Designing a Minibinder for a Caenorhabditis nigoni F-box Associated Domain

A phenylalanine on a target helix, with another phenylalanine and a tyrosine nearby, gives this site its aromatic character. The target is an F-box associated domain-containing protein from Caenorhabditis nigoni, possibly one domain of it, and the binder is a helical protein of 67 residues. All structures and binding outcomes here are computed, and none has been measured.

Target sequence: MISPRESPVDFRVWAPLKKTNFDCSDVNKFIQYWSDCDEDMIEAVWITLKEGTQIDEQQLVKNLIVISDLENGQHEWDWIFMKPRNMGNRKFVVGQLEFRKNEIIFSANDPSKGDFSNEYSILELVHQKRDCEEKIRKMEKGFRGLRDAEKKKLQLELKELERKLTDLNRVYEIRNVET

Starting binder: DSEEEEPLRALMKFFMQLMKAVADFIKELEDDDDDDSEEEKEAAEELLDLLFAFFLEVIEEYQEAQQ

Folding the sequences together gives this model.
């Protein structure tokens, strides 16, 4: 009878994982699950990777759309934020990676409580921009060709999204690491 | 195609629930300073690591099924 204990409360646990065989690819697999999951399941996971492992940021965020702190490399902890692909019935929708040396903390945050609400707003615009870019790309590849007025409307929307991002985002590099 | 993936999703939820229970147990042990609780904490941490490894295997299998 595990369900009743977990139904009325969000799953929020610091889970210290000390297994020396985990690597950045393993962390990425977990984040991919979190991004696609339709429930709030975890507050934070603290992972100590195999000794001697150097953090490979690109491997950590492979196939994710993220924003990376421009000051990464200049502090004890580097920060990366992301939004899940599946919003579902979730409240903890700002994913935060914090990492140094061989330690990684992944946490999920609720932007409606003020936690990282600015980062969430930036992430929303980044995803809207990507959706808009994808629509334009599909129109350019369509069998019937492009409808000039519809494409122009999307290009204007894209320009407005870029302007909003420039106004709102002063500290993050936008990254979309694909395979 | 969620029908072919239902057993894997159920299994992922099972492992997440179990890991949460173990993590909650570890948190309770951190409030207790006797020697027996330290040994239990170390055993629970080892179990949590093992569960996470199995969870990653299930995730990988789920992701392969979606391809």
């Amino acid at each position: 009878m595990i369900s009743p204990r977990e139904s009325p409360v969000d799953f929020r646990v610091w889970a210290p994982l000390k297994k020396t065989n985990f690597d950045c690819s393993d962390v990425n697999k977990f984040i991919q699950y979190w991004s696609d999951c339709d429930e709030d399941m975890i507050e934070a996971v603290w992972i100590t990777l195999k000794e001697g492992t150097q953090i490979d940021e690109q491997q950590l965020v492979k196939n994710l759309i993220v924003i990376s702190d421009l000051e990464n490399g200049q502090h004890e902890w580097d920060w990366i934020f992301m939004k899940p692909r599946n919003m579902g019935n979730r409240k903890f929708v700002v994913g935060q990676l914090e990492f140094r040396k061989n330690e990684i903390i992944f946490s999920a945050n609720d932007p409606s409580k003020g936690d990282f609400s600015n980062e969430y707003s930036i992430l929303e615009l980044v995803h809207q921009k990507r959706d808009c870019e994808e629509k334009i790309r599909k129109m350019e590849k369509g069998f019937r060709g492009l409808r000039d007025a519809e494409k122009k409307k999307l290009q204007l929307e894209l320009k407005e999204l870029e302007r909003k991002l420039t106004d709102l985002n002063r500290v993050y590099e936008i990254r979309n690491v694909e395979t | 195609d969620s029908e072919e993936e239902e057993p894997l999703r159920a299994l992922m939820k099972f492992f997440m629930q179990l890991m949460k229970a173990v993590a909650d147990f570890i948190k309770e042990l951190e409030d207790d300073d006797d020697d027996d609780s330290e040994e239990e904490k170390e055993a629970a941490e080892e179990l949590l690591d093992l569960l996470f490894a199995f969870f990653l295997e299930v995730i990988e299998e789920y992701q392969e099924a979606q391809q």

The binder's second helix lies against target L17, F22, F30 and Y33, while its first reaches target F11, Y33, E39, M41 and I42. Each mutant is made from, and compared with, the best design so far, called the incumbent.

Mutant 1. L56R replaces a second-helix leucine that rests against target F22, D26 and F30. Predicted affinity decreases sharply, and no reliable bound arrangement emerges. Although target D26 offers an opposite charge, burying arginine beside aromatic rings probably costs too much.

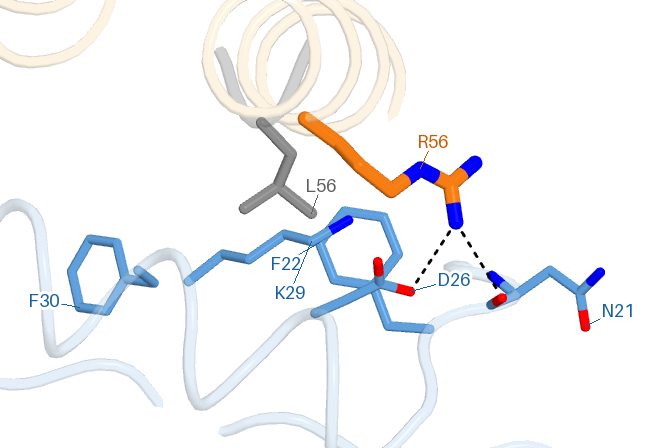
L56R near target F22, D26, K29 and F30, with the old side chain gray, the new one orange and target residues blue. Here and below, any dashes link polar atoms that lie close in one sampled model; the discussion ignores those that don't recur across predictions.

Mutant 2. F55D changes the binder phenylalanine that meets target F30 and Y33. The mutant ranks far worse and cannot be placed with confidence. A carboxylate here would likely shed water without finding a compensating partner.

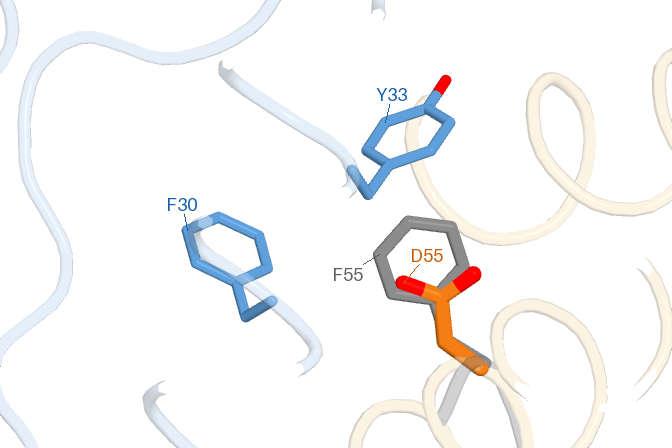
F55D overlaid on the incumbent's pose, with target F30 and Y33.

Mutant 3. K27Y alters a first-helix lysine with no lasting target contact. Predicted affinity is essentially unchanged, and the incumbent stays. The tyrosine also finds no steady partner. Elsewhere, binder K13 gains target M41 and binder M16 gains target Y33, while binder L56 loses target F30.

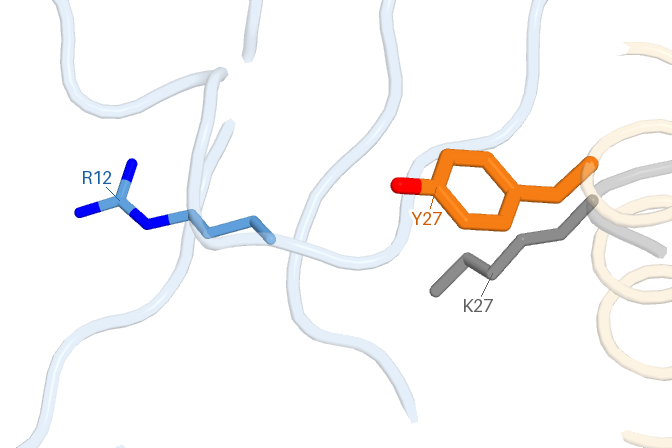
K27Y with target R12.

Mutant 4. F55L puts leucine in place of the ring that touches target F30 and Y33. This is expected to enhance affinity, and the mutant becomes the incumbent. Leucine keeps the F30 contact, while binder M16 now meets Y33. That M16 contact brought no net benefit in mutant 3, so the likelier explanation is that a smaller side chain fits more easily while remaining nonpolar, unlike aspartate.

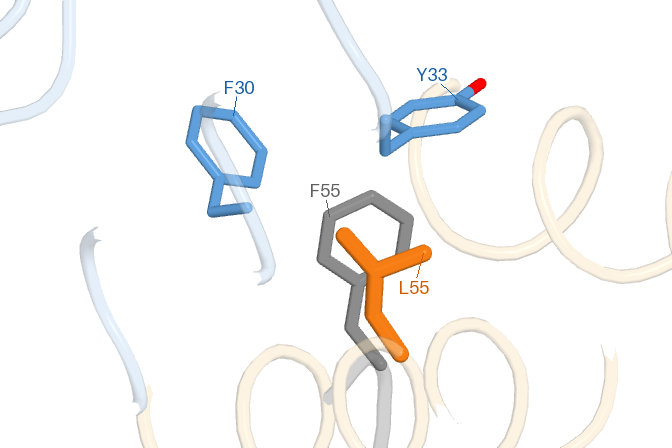
F55L with target F30 and Y33.

Mutant 5. F52Q replaces the second-helix ring nestled among target L17, F22, F30 and I47. The result is a large predicted loss, with no dependable model of the complex. A flexible polar amide is probably a poor filler for this hydrophobic pocket.

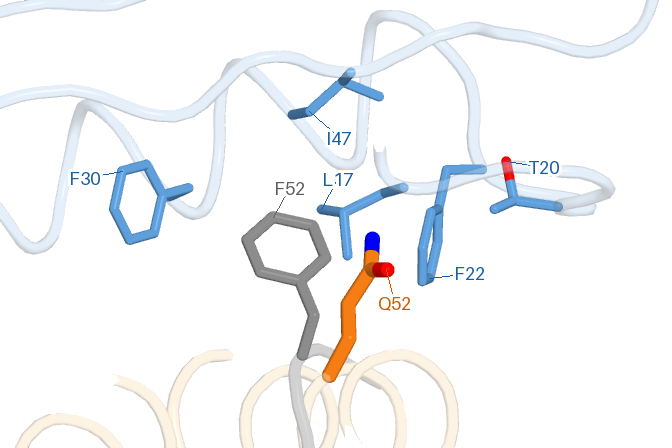
F52Q overlaid on the incumbent's pose, with target L17, T20, F22, F30 and I47.

Mutant 6. E60D shortens the second-helix glutamate that forms a salt bridge with target K29. It ranks about level with the incumbent and is not kept. Aspartate preserves the bridge and lies against the lysine, suggesting that either acid can reach this flexible partner.

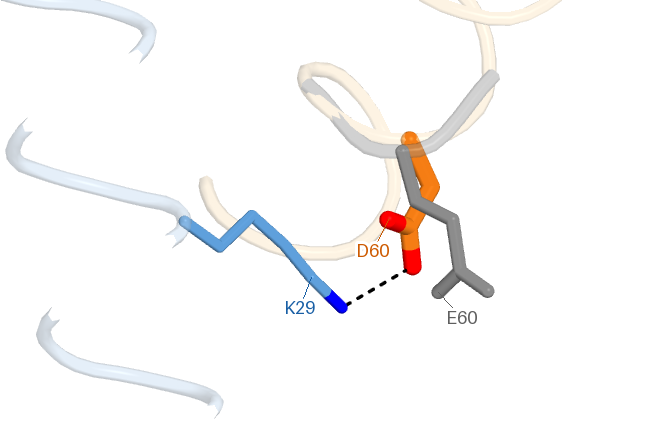
E60D with target K29.

Mutant 7. E45Q/L56M changes a second-helix glutamate paired with target K18 and the leucine on target F22, D26 and F30. Predicted binding is about as strong as before, so neither mutation is retained. Binder Q45 trades the salt bridge for contact with K18 and a hydrogen bond to the target P16 backbone. Binder M56 keeps the leucine's partners and adds target K29. Binder Q63 also hydrogen-bonds to the K29 backbone, but binder A53 loses F22. These changes may offset one another.

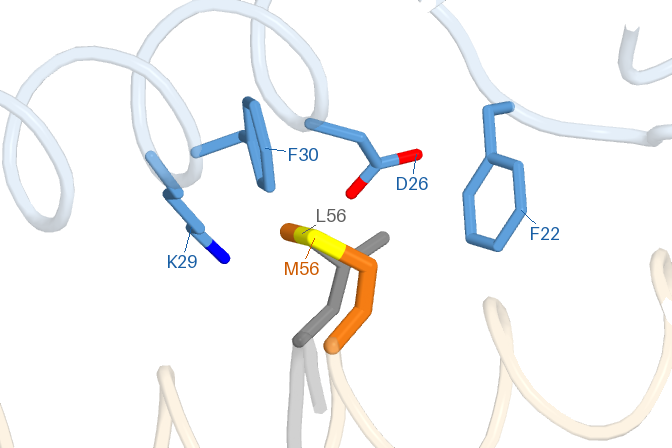
L56M with target F22, D26, K29 and F30.

Mutant 8. L56I exchanges the leucine on target F22, D26 and F30 for its isomer. Predicted affinity barely moves, and leucine stays. Isoleucine keeps D26 and F30 but loses F22. Given the arginine and methionine results, nonpolar character seems to matter more here than exact shape.

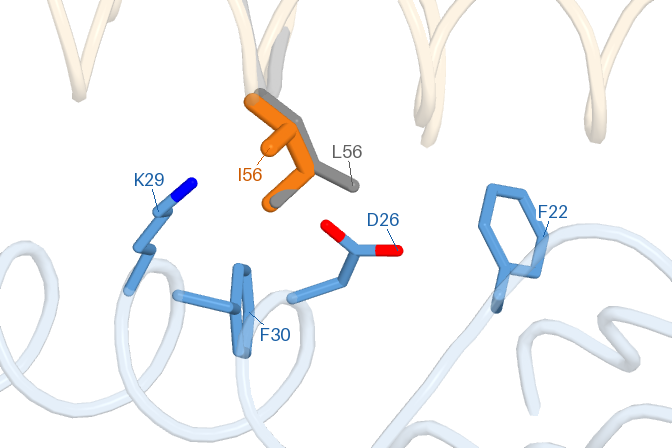
L56I with target F22, D26, K29 and F30.

Mutant 9. F52Y/L56F enlarges both the ring among target L17, F22, F30 and I47 and the neighboring leucine on F22, D26 and F30. Predicted binding is much weaker, and the binder's placement becomes uncertain. A buried hydroxyl, crowding by the added ring, or both could be responsible.

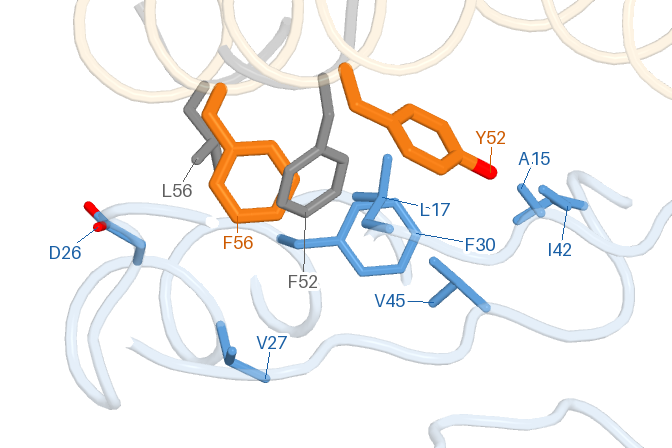
F52Y/L56F with target A15, L17, D26, V27, F30, I42 and V45.

Mutant 10. L48K/F52I changes a second-helix leucine touching target L17, along with the phenylalanine among target L17, F22, F30 and I47. The pair is expected to reduce affinity greatly, and it yields no trustworthy complex. Lysine brings charge to a nonpolar contact and isoleucine may underfill the pocket, but their effects cannot be separated.

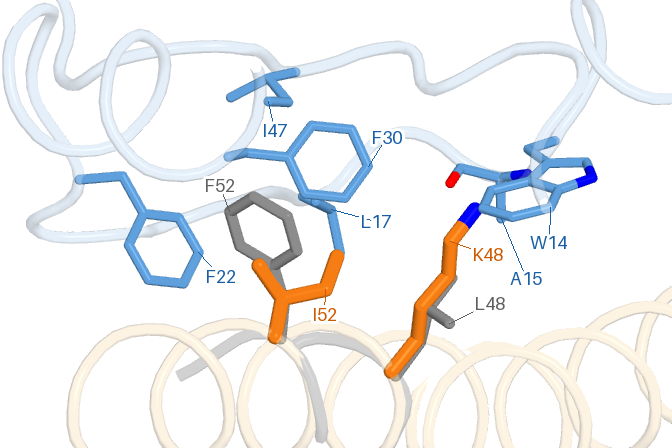
L48K/F52I overlaid on the incumbent's pose, with target W14, A15, L17, F22, F30 and I47.

Mutant 11. K13A/F52H removes a first-helix salt bridge to target E39 and puts histidine in place of the ring among target L17, F22, F30 and I47. It ranks far worse, with no convincing bound position. Histidine is aromatic but smaller and more polar, and may suit the pocket poorly. The missing salt bridge could also contribute.

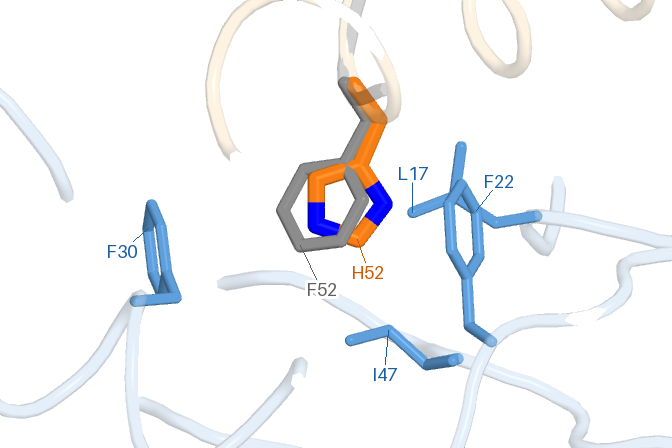
F52H overlaid on the incumbent's pose, with target L17, F22, F30 and I47.

Mutant 12. M12R replaces a first-helix methionine lying on target Y33. Predicted affinity decreases, and methionine stays. Arginine still lies against Y33, so the contacts alone do not explain the loss. The ring may be better covered by an uncharged side chain.

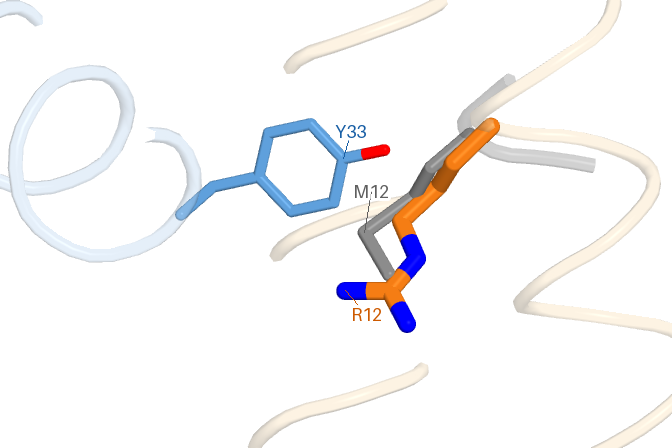
M12R with target Y33.

Mutant 13. L48R changes the binder leucine that touches target L17. Predicted binding is weaker, and the mutant is dropped. The binder shifts, and arginine leaves L17 for target V13 and W14, hydrogen-bonding to the W14 backbone. Binder M19 and A23 now meet target F11. These additions apparently do not repay the disruption of the original nonpolar fit.

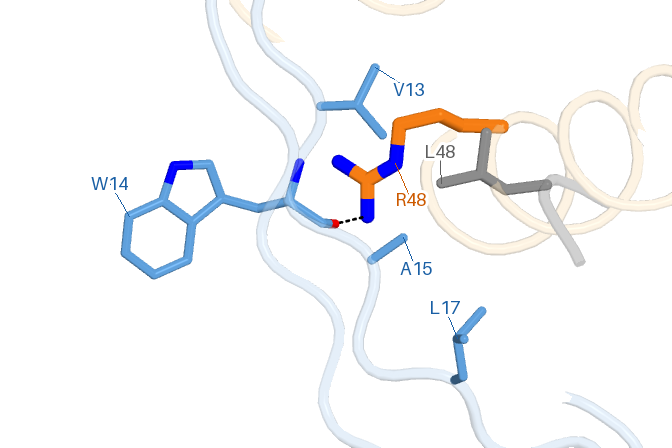
L48R with target V13, W14, A15 and L17.

Mutant 14. D49V replaces a second-helix aspartate that, in the incumbent, touches target L17 and hydrogen-bonds to the target K18 backbone. It gives a predicted gain and becomes the incumbent, with F55L retained. Valine fits against target L17, T20 and F22, plausibly extending the hydrophobic patch enough to outweigh the lost hydrogen bond. Binder E45 now lies against K18, although binder K41 also brings a like charge close to that lysine.

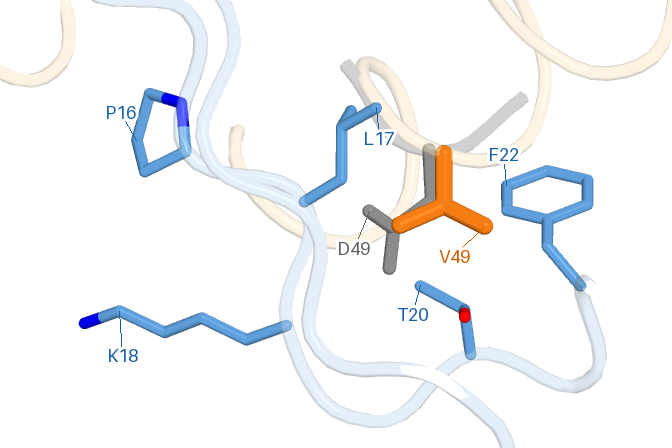
D49V with target P16, L17, K18, T20 and F22.

Mutant 15. P7R/E39A changes a proline in the binder's first helix and a glutamate in its second, neither in steady contact with the target. Predicted affinity increases, and both mutations are kept. The new residues make no steady contacts either, leaving the gain unexplained by the interface. Better helix formation or reduced negative charge on the binder might help, but neither mutation can be credited alone.

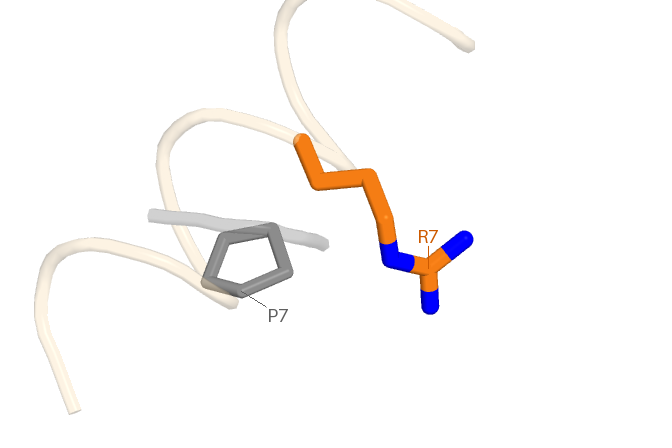
P7R, with no target residue close enough to be drawn.

The best design overall is P7R/E39A/D49V/F55L, which ranks far better than the start and has a confidently predicted interface.

Final binder: DSEEEERLRALMKFFMQLMKAVADFIKELEDDDDDDSEAEKEAAEELLVLLFAFLLEVIEEYQEAQQ

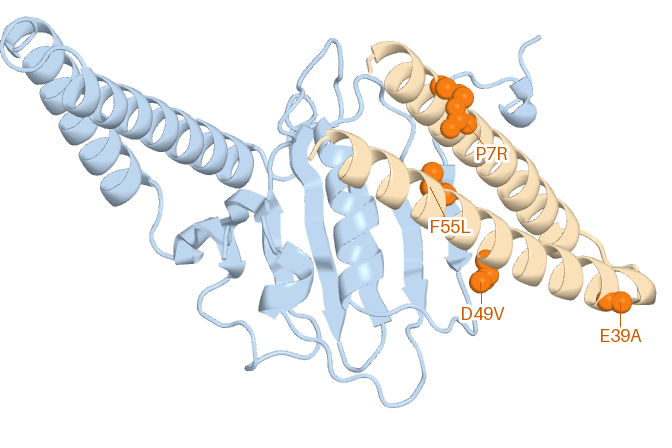
The final complex, with the target pale blue, the binder pale orange and side chains that differ from the start as orange spheres.

For this target, the predictions favor a hydrophobic face centered on binder F52, seated among target L17, F22, F30 and I47. Every mutant that replaces it ranks far worse, although only F52Q tests the position alone. Around it, they favor aliphatic binder residues: leucine at 48 against target L17, valine at 49 against target L17, T20 and F22, and leucine rather than phenylalanine at 55 against target F30. Position 56 accepts leucine or isoleucine, and methionine at least alongside E45Q.

On the binder's first helix, methionine is preferred to arginine at 12, against target Y33, while M16 covers target V13, Y33, M41 and I42. Salt bridges border the modelled interface, joining binder K13 to target E39, binder E45 to target K18, and either acid at binder 60 to target K29, though their individual worth is not established. The predictions argue against arginine at binder positions 12, 48 and 56, aspartate at 49 and 55, and a polar side chain in the pocket that holds F52.